Substitutions in a nanobody directed at a cysteine-rich bacterial protein

The target was a cysteine-rich CPCC domain-containing protein from Streptomyces.

Target sequence: MSDSYPCPCCGHRVLSAMPSSYEICPVCFWEDDGAQFRWPTMSGGANKVSLIEAQRNYQDFGACDEHGRRYVRPPAEDEPLDPAWRPIDLTRDSFEDWAAEDRAPWPDDHSVLCWWLPTFWRRDHP

Starting nanobody, numbered sequentially along the chain: QVQLQESGGGLVQAGGSLRLSCAASEHTRSIEEMGWFRQAPGKEREFVAAINKDGSSTYYADSVKGRFTISRDNAKRTQYLQMSSLKPEDTAVYYCAARRFDGPDFDPFFFPYWGQGTQVTVSS

This is the structural model for those sequences.
């Protein structure tokens, strides 16, 4: 069994822990900030761009943001794209409002925050 | 990754003063806002003070306004919290925090970088 996890921005299995690890992805330069993972439209935190914007930037020019272009590298052979991972699709995935005053408690099980997993807590949305 | 190290905590009598320091490691990413939070036993971590990159904006929790002053020396990558007129209810572990964005929301979730904490104890 692999003990690697996909980067939320690029999907390559580069993280040594479940997302919200605060590791910096070597492939796309995204820092795995737990708040930006839970609220992927939030800009600011460890990264100036939001996770959704970072995912688009990676597809467009191979890094999470313009600054990161100097620091990225191609994924290694042992860093494949996770076959279960996909980018966020706001027609299928819903997220809490990060500006709301009545935020839910931080979940003990981080897999409920992973939109690409069956454990995702907000999958069934109109 | 930014690493933060607090110093200056200790035991002080009510009415006394302490100055906390927090040094940040050399880092390839710019730190915009630095601040302090505190946590008393059995309570949630609460905001104390924050300062933006150039020091032009400072923010304080109502409970410390007029008694605490935050400042920053960017050449040393260090921020300071000067605490005066200390009260027993100021007893807590004080944490340095930092983020790459400044803004008005000081929920701890928006701060990716934290120190290990320094104990401040104010005797009655």

All structures and effects described here came from computation, not experiment.

The first variant, p.Arg29Tyr + p.Asp107Glu, altered CDR1 and CDR3 of a nanobody that had no reliable pose, and hence no assignable contacts. Predicted affinity increased, and the variant became the current lead. Tyr29 packed against target Lys48 and His67 and hydrogen-bonded to target Asp65, while Glu107 grazed target Arg103. The aromatic ring may have provided an anchor, although the two effects were not separated.

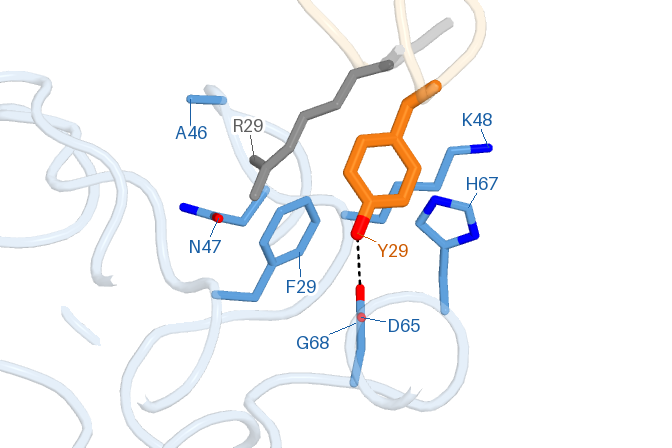
The p.Arg29Tyr site near target Lys48, Asp65 and His67, with the old side chain gray, the new one orange and target residues blue. Dashes in these pictures mark polar contacts in a single prediction; the text goes by what most predictions agree on, which may be fewer bonds.

In p.Phe110Leu + p.Pro112Asp, both substitutions fell in CDR3, where Phe110 had rested against target Trp39, Met42, Trp98 and Arg103, and Pro112 against target Gly45 and Ala46. The pair was predicted to destabilize the complex greatly. No dependable pose remained. Leucine may have underfilled the aromatic site, or aspartate may have suited a small nonpolar surface poorly.

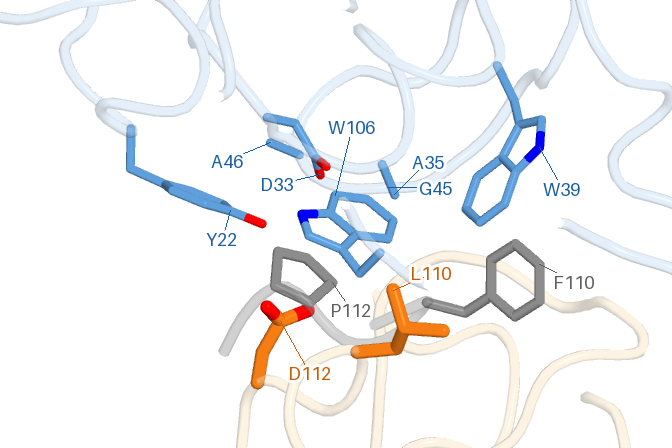
The p.Phe110Leu + p.Pro112Asp sites with target Trp39, Gly45 and Ala46.

Next came p.Arg100Ile + p.Tyr113Trp. Both original CDR3 residues touched target Ala46; Arg100 also made a backbone hydrogen bond with target Gly44, and Tyr113 a hydrogen bond with target Glu31. Predicted affinity fell sharply, and the binder could not be placed with confidence. Loss of the tyrosine hydroxyl, a good partner for a carboxylate, was one possible cause.

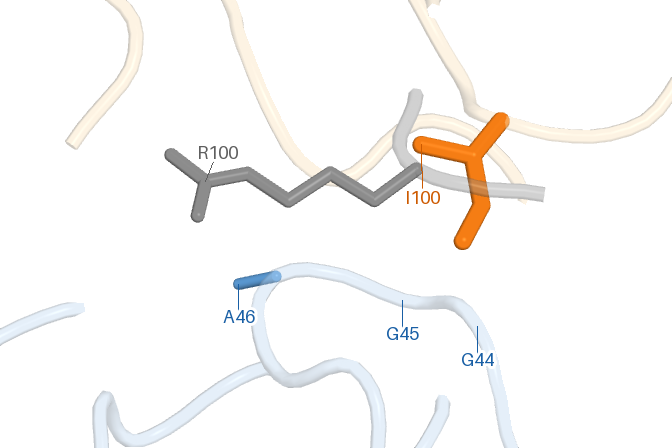
The p.Arg100Ile site beside target Gly44, Gly45 and Ala46.

The variant p.Arg99Asn + p.Phe109Ile replaced a CDR3 arginine with no steady contact and a phenylalanine lying against target Trp39 and Trp106. Predicted affinity was essentially unchanged, so the lead stood. Ile109 kept both tryptophan contacts and Asn99 brushed target Gly45, while binder Glu32 and Glu107 gained salt bridges to target Lys48 and Arg103, respectively. Position 109 apparently did not require a ring.

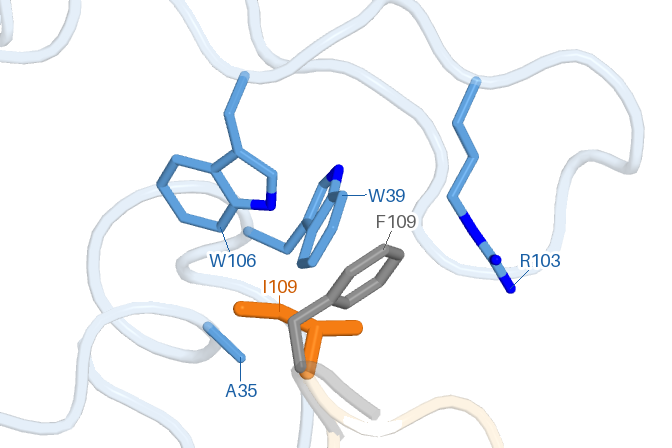
The p.Phe109Ile site with target Trp39, Arg103 and Trp106.

With p.Phe109Tyr + p.Pro112Tyr, tyrosines replaced the residue touching those two tryptophans and the proline on target Gly45 and Ala46. A large destabilization was predicted, with no well-defined pose. Tyrosine may have been too bulky for the proline's place, though the added hydroxyl at 109 could also have contributed.

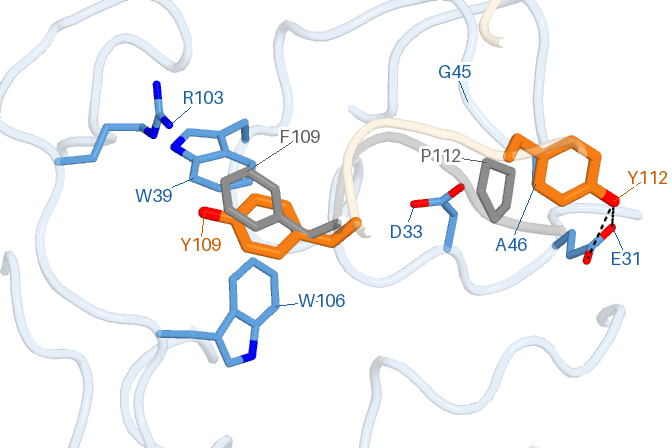
The p.Phe109Tyr + p.Pro112Tyr sites with target Trp39, Gly45, Ala46 and Trp106.

In p.Arg100Tyr + p.Phe109Glu, the outgoing arginine had contacted target Gly44 and Ala46, and the phenylalanine target Trp39 and Trp106. This combination was predicted to stabilize the complex greatly and became the current lead. Glu109 still touched target Trp39 and formed a salt bridge with target Arg103. Binder Tyr100 and Phe101 both made backbone hydrogen bonds to target Gly45, and binder Arg99 and Phe101 gained packing on target Gly45 and Ala46, respectively. Charge pairing and a closer backbone fit probably outweighed lost CDR1 contacts, including those of Tyr29 with target Lys48 and Asp65. Neither substitution was tested alone.

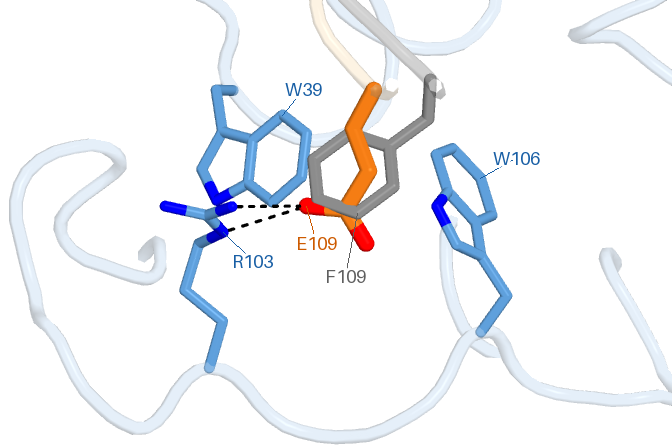
The p.Phe109Glu site with target Trp39, Arg103 and Trp106.

Built on this new lead, p.Tyr29Asp + p.Phe110Ile removed one ring from target His67 and another from the site formed by target Trp39, Met42, Trp98 and Arg103. Predicted affinity decreased steeply. The pose became uncertain, plausibly because neither smaller side chain could reproduce the broad contact of a ring.

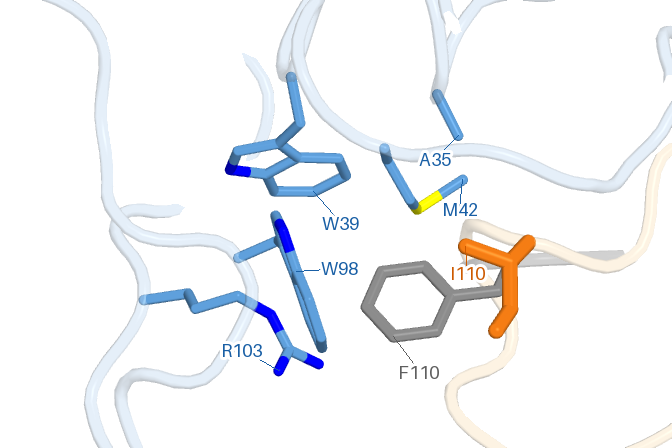
The p.Phe110Ile substitution laid onto the lead's pose, with target Trp39, Met42, Trp98 and Arg103.

The pair p.Glu32Asp + p.Phe101Ser changed a CDR1 glutamate with no consistent contact and a CDR3 phenylalanine that hydrogen-bonded through its backbone to target Gly45 and covered target Ala46, Asn47 and Lys48. Predicted affinity decreased. Asp32 formed a salt bridge with target Lys48, but binder Lys53 came near that same positive charge, and Ser101 touched only target Gly44. Binder Pro104 and Glu107 also lost interactions. The new ion pair apparently could not compensate.

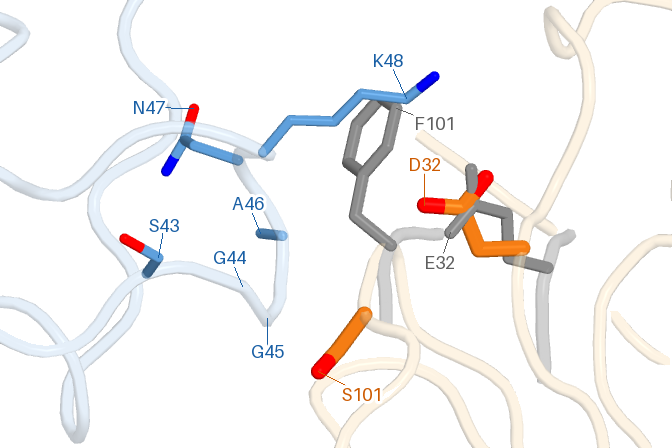
The p.Glu32Asp + p.Phe101Ser sites with the target stretch from Ser43 to Lys48.

In p.Asp102His + p.Phe110Leu, an aspartate that skimmed target Ser43, Gly44 and Gly45 was exchanged along with the phenylalanine at the target Trp39–Trp98 site. The complex was predicted to be much less stable, and no reliable pose emerged. Leu110 had now behaved this way with two different partners, casting suspicion on loss of the ring.

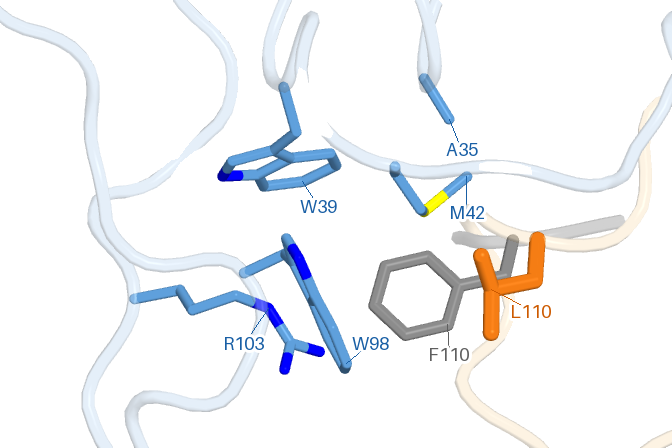
The p.Phe110Leu substitution laid onto the lead's pose, with target Trp39, Met42, Trp98 and Arg103.

The variant p.Glu32Asp + p.Gly103Leu involved the uncommitted CDR1 glutamate and a CDR3 glycine in faint contact with target Ser43 and Gly44. Predicted affinity dropped substantially. Asp32 again paired with target Lys48 and Leu103 reached target Trp98, but the pose shifted, and binder Phe101 lost its hold on target Gly45 and Ala46. Added bulk may have displaced the loop.

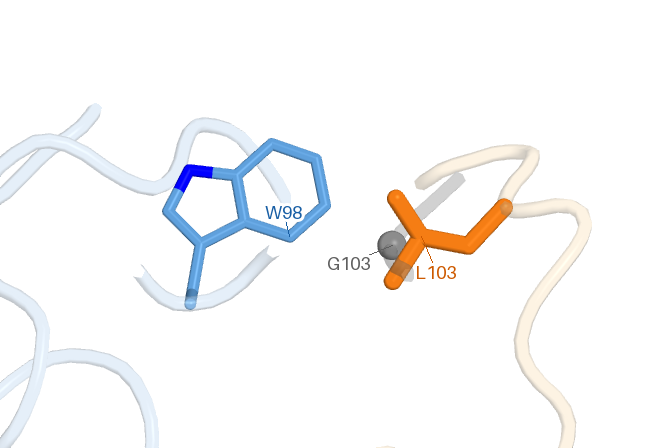
The p.Gly103Leu site beside target Trp98, with the old binder laid onto the new pose.

Neither residue replaced in p.Glu32Asp + p.Lys53Glu, in CDR1 and CDR2 respectively, had touched the target consistently. The outcome was a large predicted destabilization. Glu53 made no lasting contact, and Asp32 once more bridged to target Lys48, while binder Phe101 lost its interactions with target Gly45, Ala46 and Asn47. The recurring pattern suggested that this salt bridge competed with the seating of Phe101.

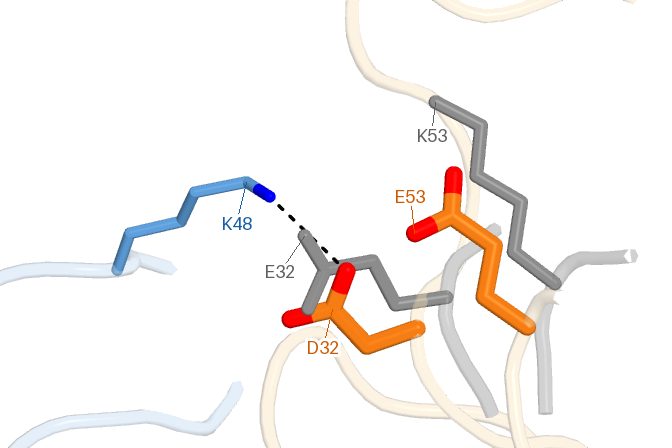
The p.Glu32Asp + p.Lys53Glu sites with target Lys48.

For p.Glu107Ser + p.Phe110His, the starting points were a glutamate salt-bridged to target Arg103 and the phenylalanine against that arginine and target Trp39, Met42 and Trp98. Predicted affinity was greatly reduced, with the binder's position unresolved. Serine could not supply the charge, and histidine was probably too small and polar for this largely hydrophobic site.

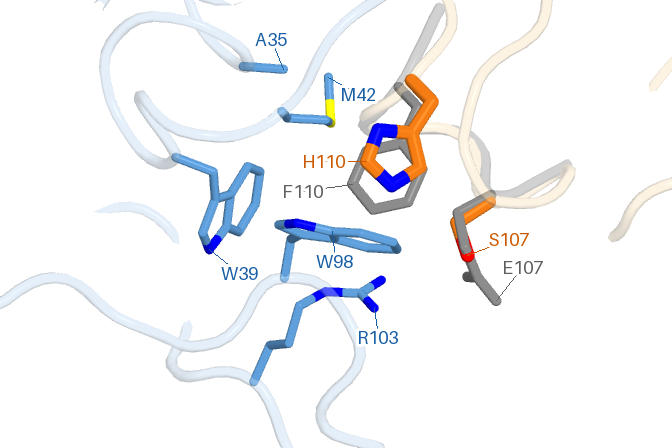
The p.Glu107Ser + p.Phe110His variant laid onto the lead's pose, with target Trp39, Met42, Trp98 and Arg103.

The exchange p.Tyr100Phe + p.Phe101Tyr moved a hydroxyl between the two residues whose backbones bonded to target Gly45, the second of which also covered target Ala46 to Lys48. It was predicted to destabilize the complex severely. No trustworthy pose was found, and the known contacts did not explain so large an effect.

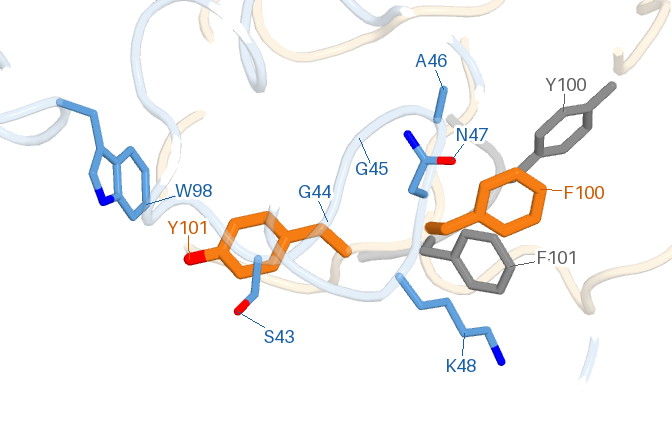
The p.Tyr100Phe + p.Phe101Tyr sites with target Gly45, Ala46, Asn47 and Lys48.

In p.Thr28Pro + p.Phe101Ile, a CDR1 threonine without steady contacts was replaced together with the ring lying over target Ala46 to Lys48. A steep decrease in predicted affinity followed, along with loss of a defined pose. Branched isoleucine may have fitted that surface poorly, or proline may have distorted CDR1.

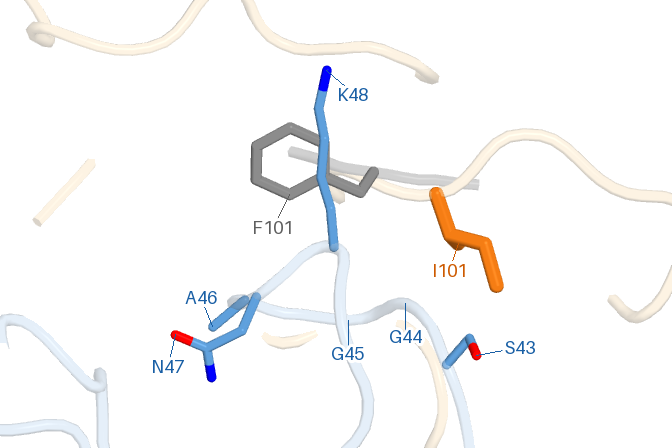
The p.Phe101Ile site with target Gly45, Ala46, Asn47 and Lys48.

The variant p.Tyr100Trp + p.Phe101Gly enlarged one of the two residues bonded to target Gly45 and removed the other's side chain. Predicted affinity decreased greatly. Trp100 retained its backbone bond and took over the packing on target Ala46 to Lys48, but Gly101 only grazed target Gly44, and binder Gln1 lost a hydrogen bond to target Tyr22. Covering the same surface from a neighboring position was apparently insufficient.

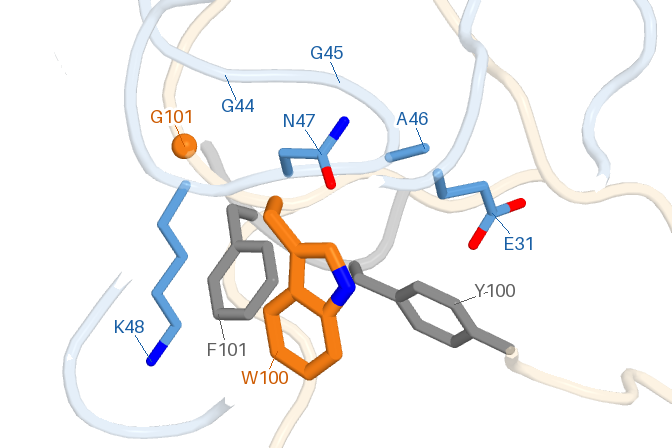
The p.Tyr100Trp + p.Phe101Gly sites with target Glu31 and Gly44 to Lys48.

With p.Tyr29Glu + p.Asp102Asn, the affected residues were the tyrosine on target His67 and the aspartate skimming target Ser43 to Gly45. The pair was predicted to be strongly destabilizing, and the pose was indeterminate. As with Asp29, an acid may have been a poor replacement for the ring.

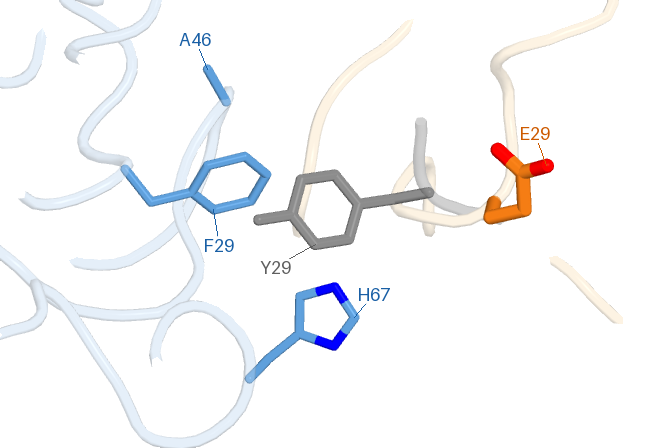
The p.Tyr29Glu substitution laid onto the lead's pose, with target Phe29, Ala46 and His67.

In p.Asp102Pro + p.Gly103Leu, both original residues had lightly touched target Ser43 and Gly44. Predicted affinity decreased. Pro102 remained in slight contact, Leu103 packed on target Met42 and Gly44, and binder Asp105 paired with target Arg103. However, binder Pro104 left target Met42 and Glu107 lost its salt bridge, suggesting that the stiffer, bulkier turn traded away better interactions.

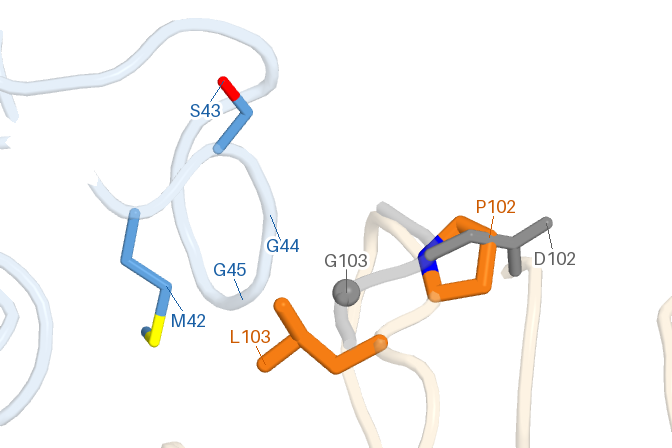
The p.Asp102Pro + p.Gly103Leu sites with target Met42, Ser43, Gly44 and Gly45.

The best design overall carried p.Arg29Tyr + p.Arg100Tyr + p.Asp107Glu + p.Phe109Glu. It had a confidently modelled interface and a much higher predicted affinity than the starting nanobody.

Final sequence: QVQLQESGGGLVQAGGSLRLSCAASEHTYSIEEMGWFRQAPGKEREFVAAINKDGSSTYYADSVKGRFTISRDNAKRTQYLQMSSLKPEDTAVYYCAARYFDGPDFEPEFFPYWGQGTQVTVSS

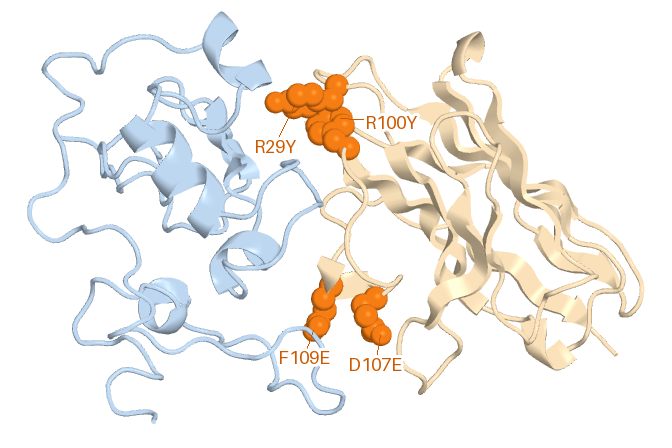
The final complex, with the target pale blue, the binder pale orange and side chains differing from the start shown as orange spheres.

The predictions favored an interface carried mainly by CDR3, although paired substitutions left individual contributions uncertain. Target Gly45 was best met by the backbones of binder Tyr100 and Phe101, with the latter's ring over target Ala46 to Lys48. The site formed by target Trp39, Met42, Trp98 and Arg103 favored phenylalanine at 110, supported by Pro104, with glutamates at 107 and 109 to pair with the arginine. Compact Pro112 suited target Gly45 and Ala46, Tyr113 offered a hydrogen bond to target Glu31, Tyr29 packed on target His67, and Gln1 bonded to the backbone of target Tyr22.

On the binder, the predictions argued against replacing Phe101, Phe110 or Pro112, placing an acid at 29, altering the Asp102–Gly103 turn, or shortening Glu32 to aspartate. New contacts were not favored when they came at the expense of the fit between CDR3 and the target's Gly45 loop.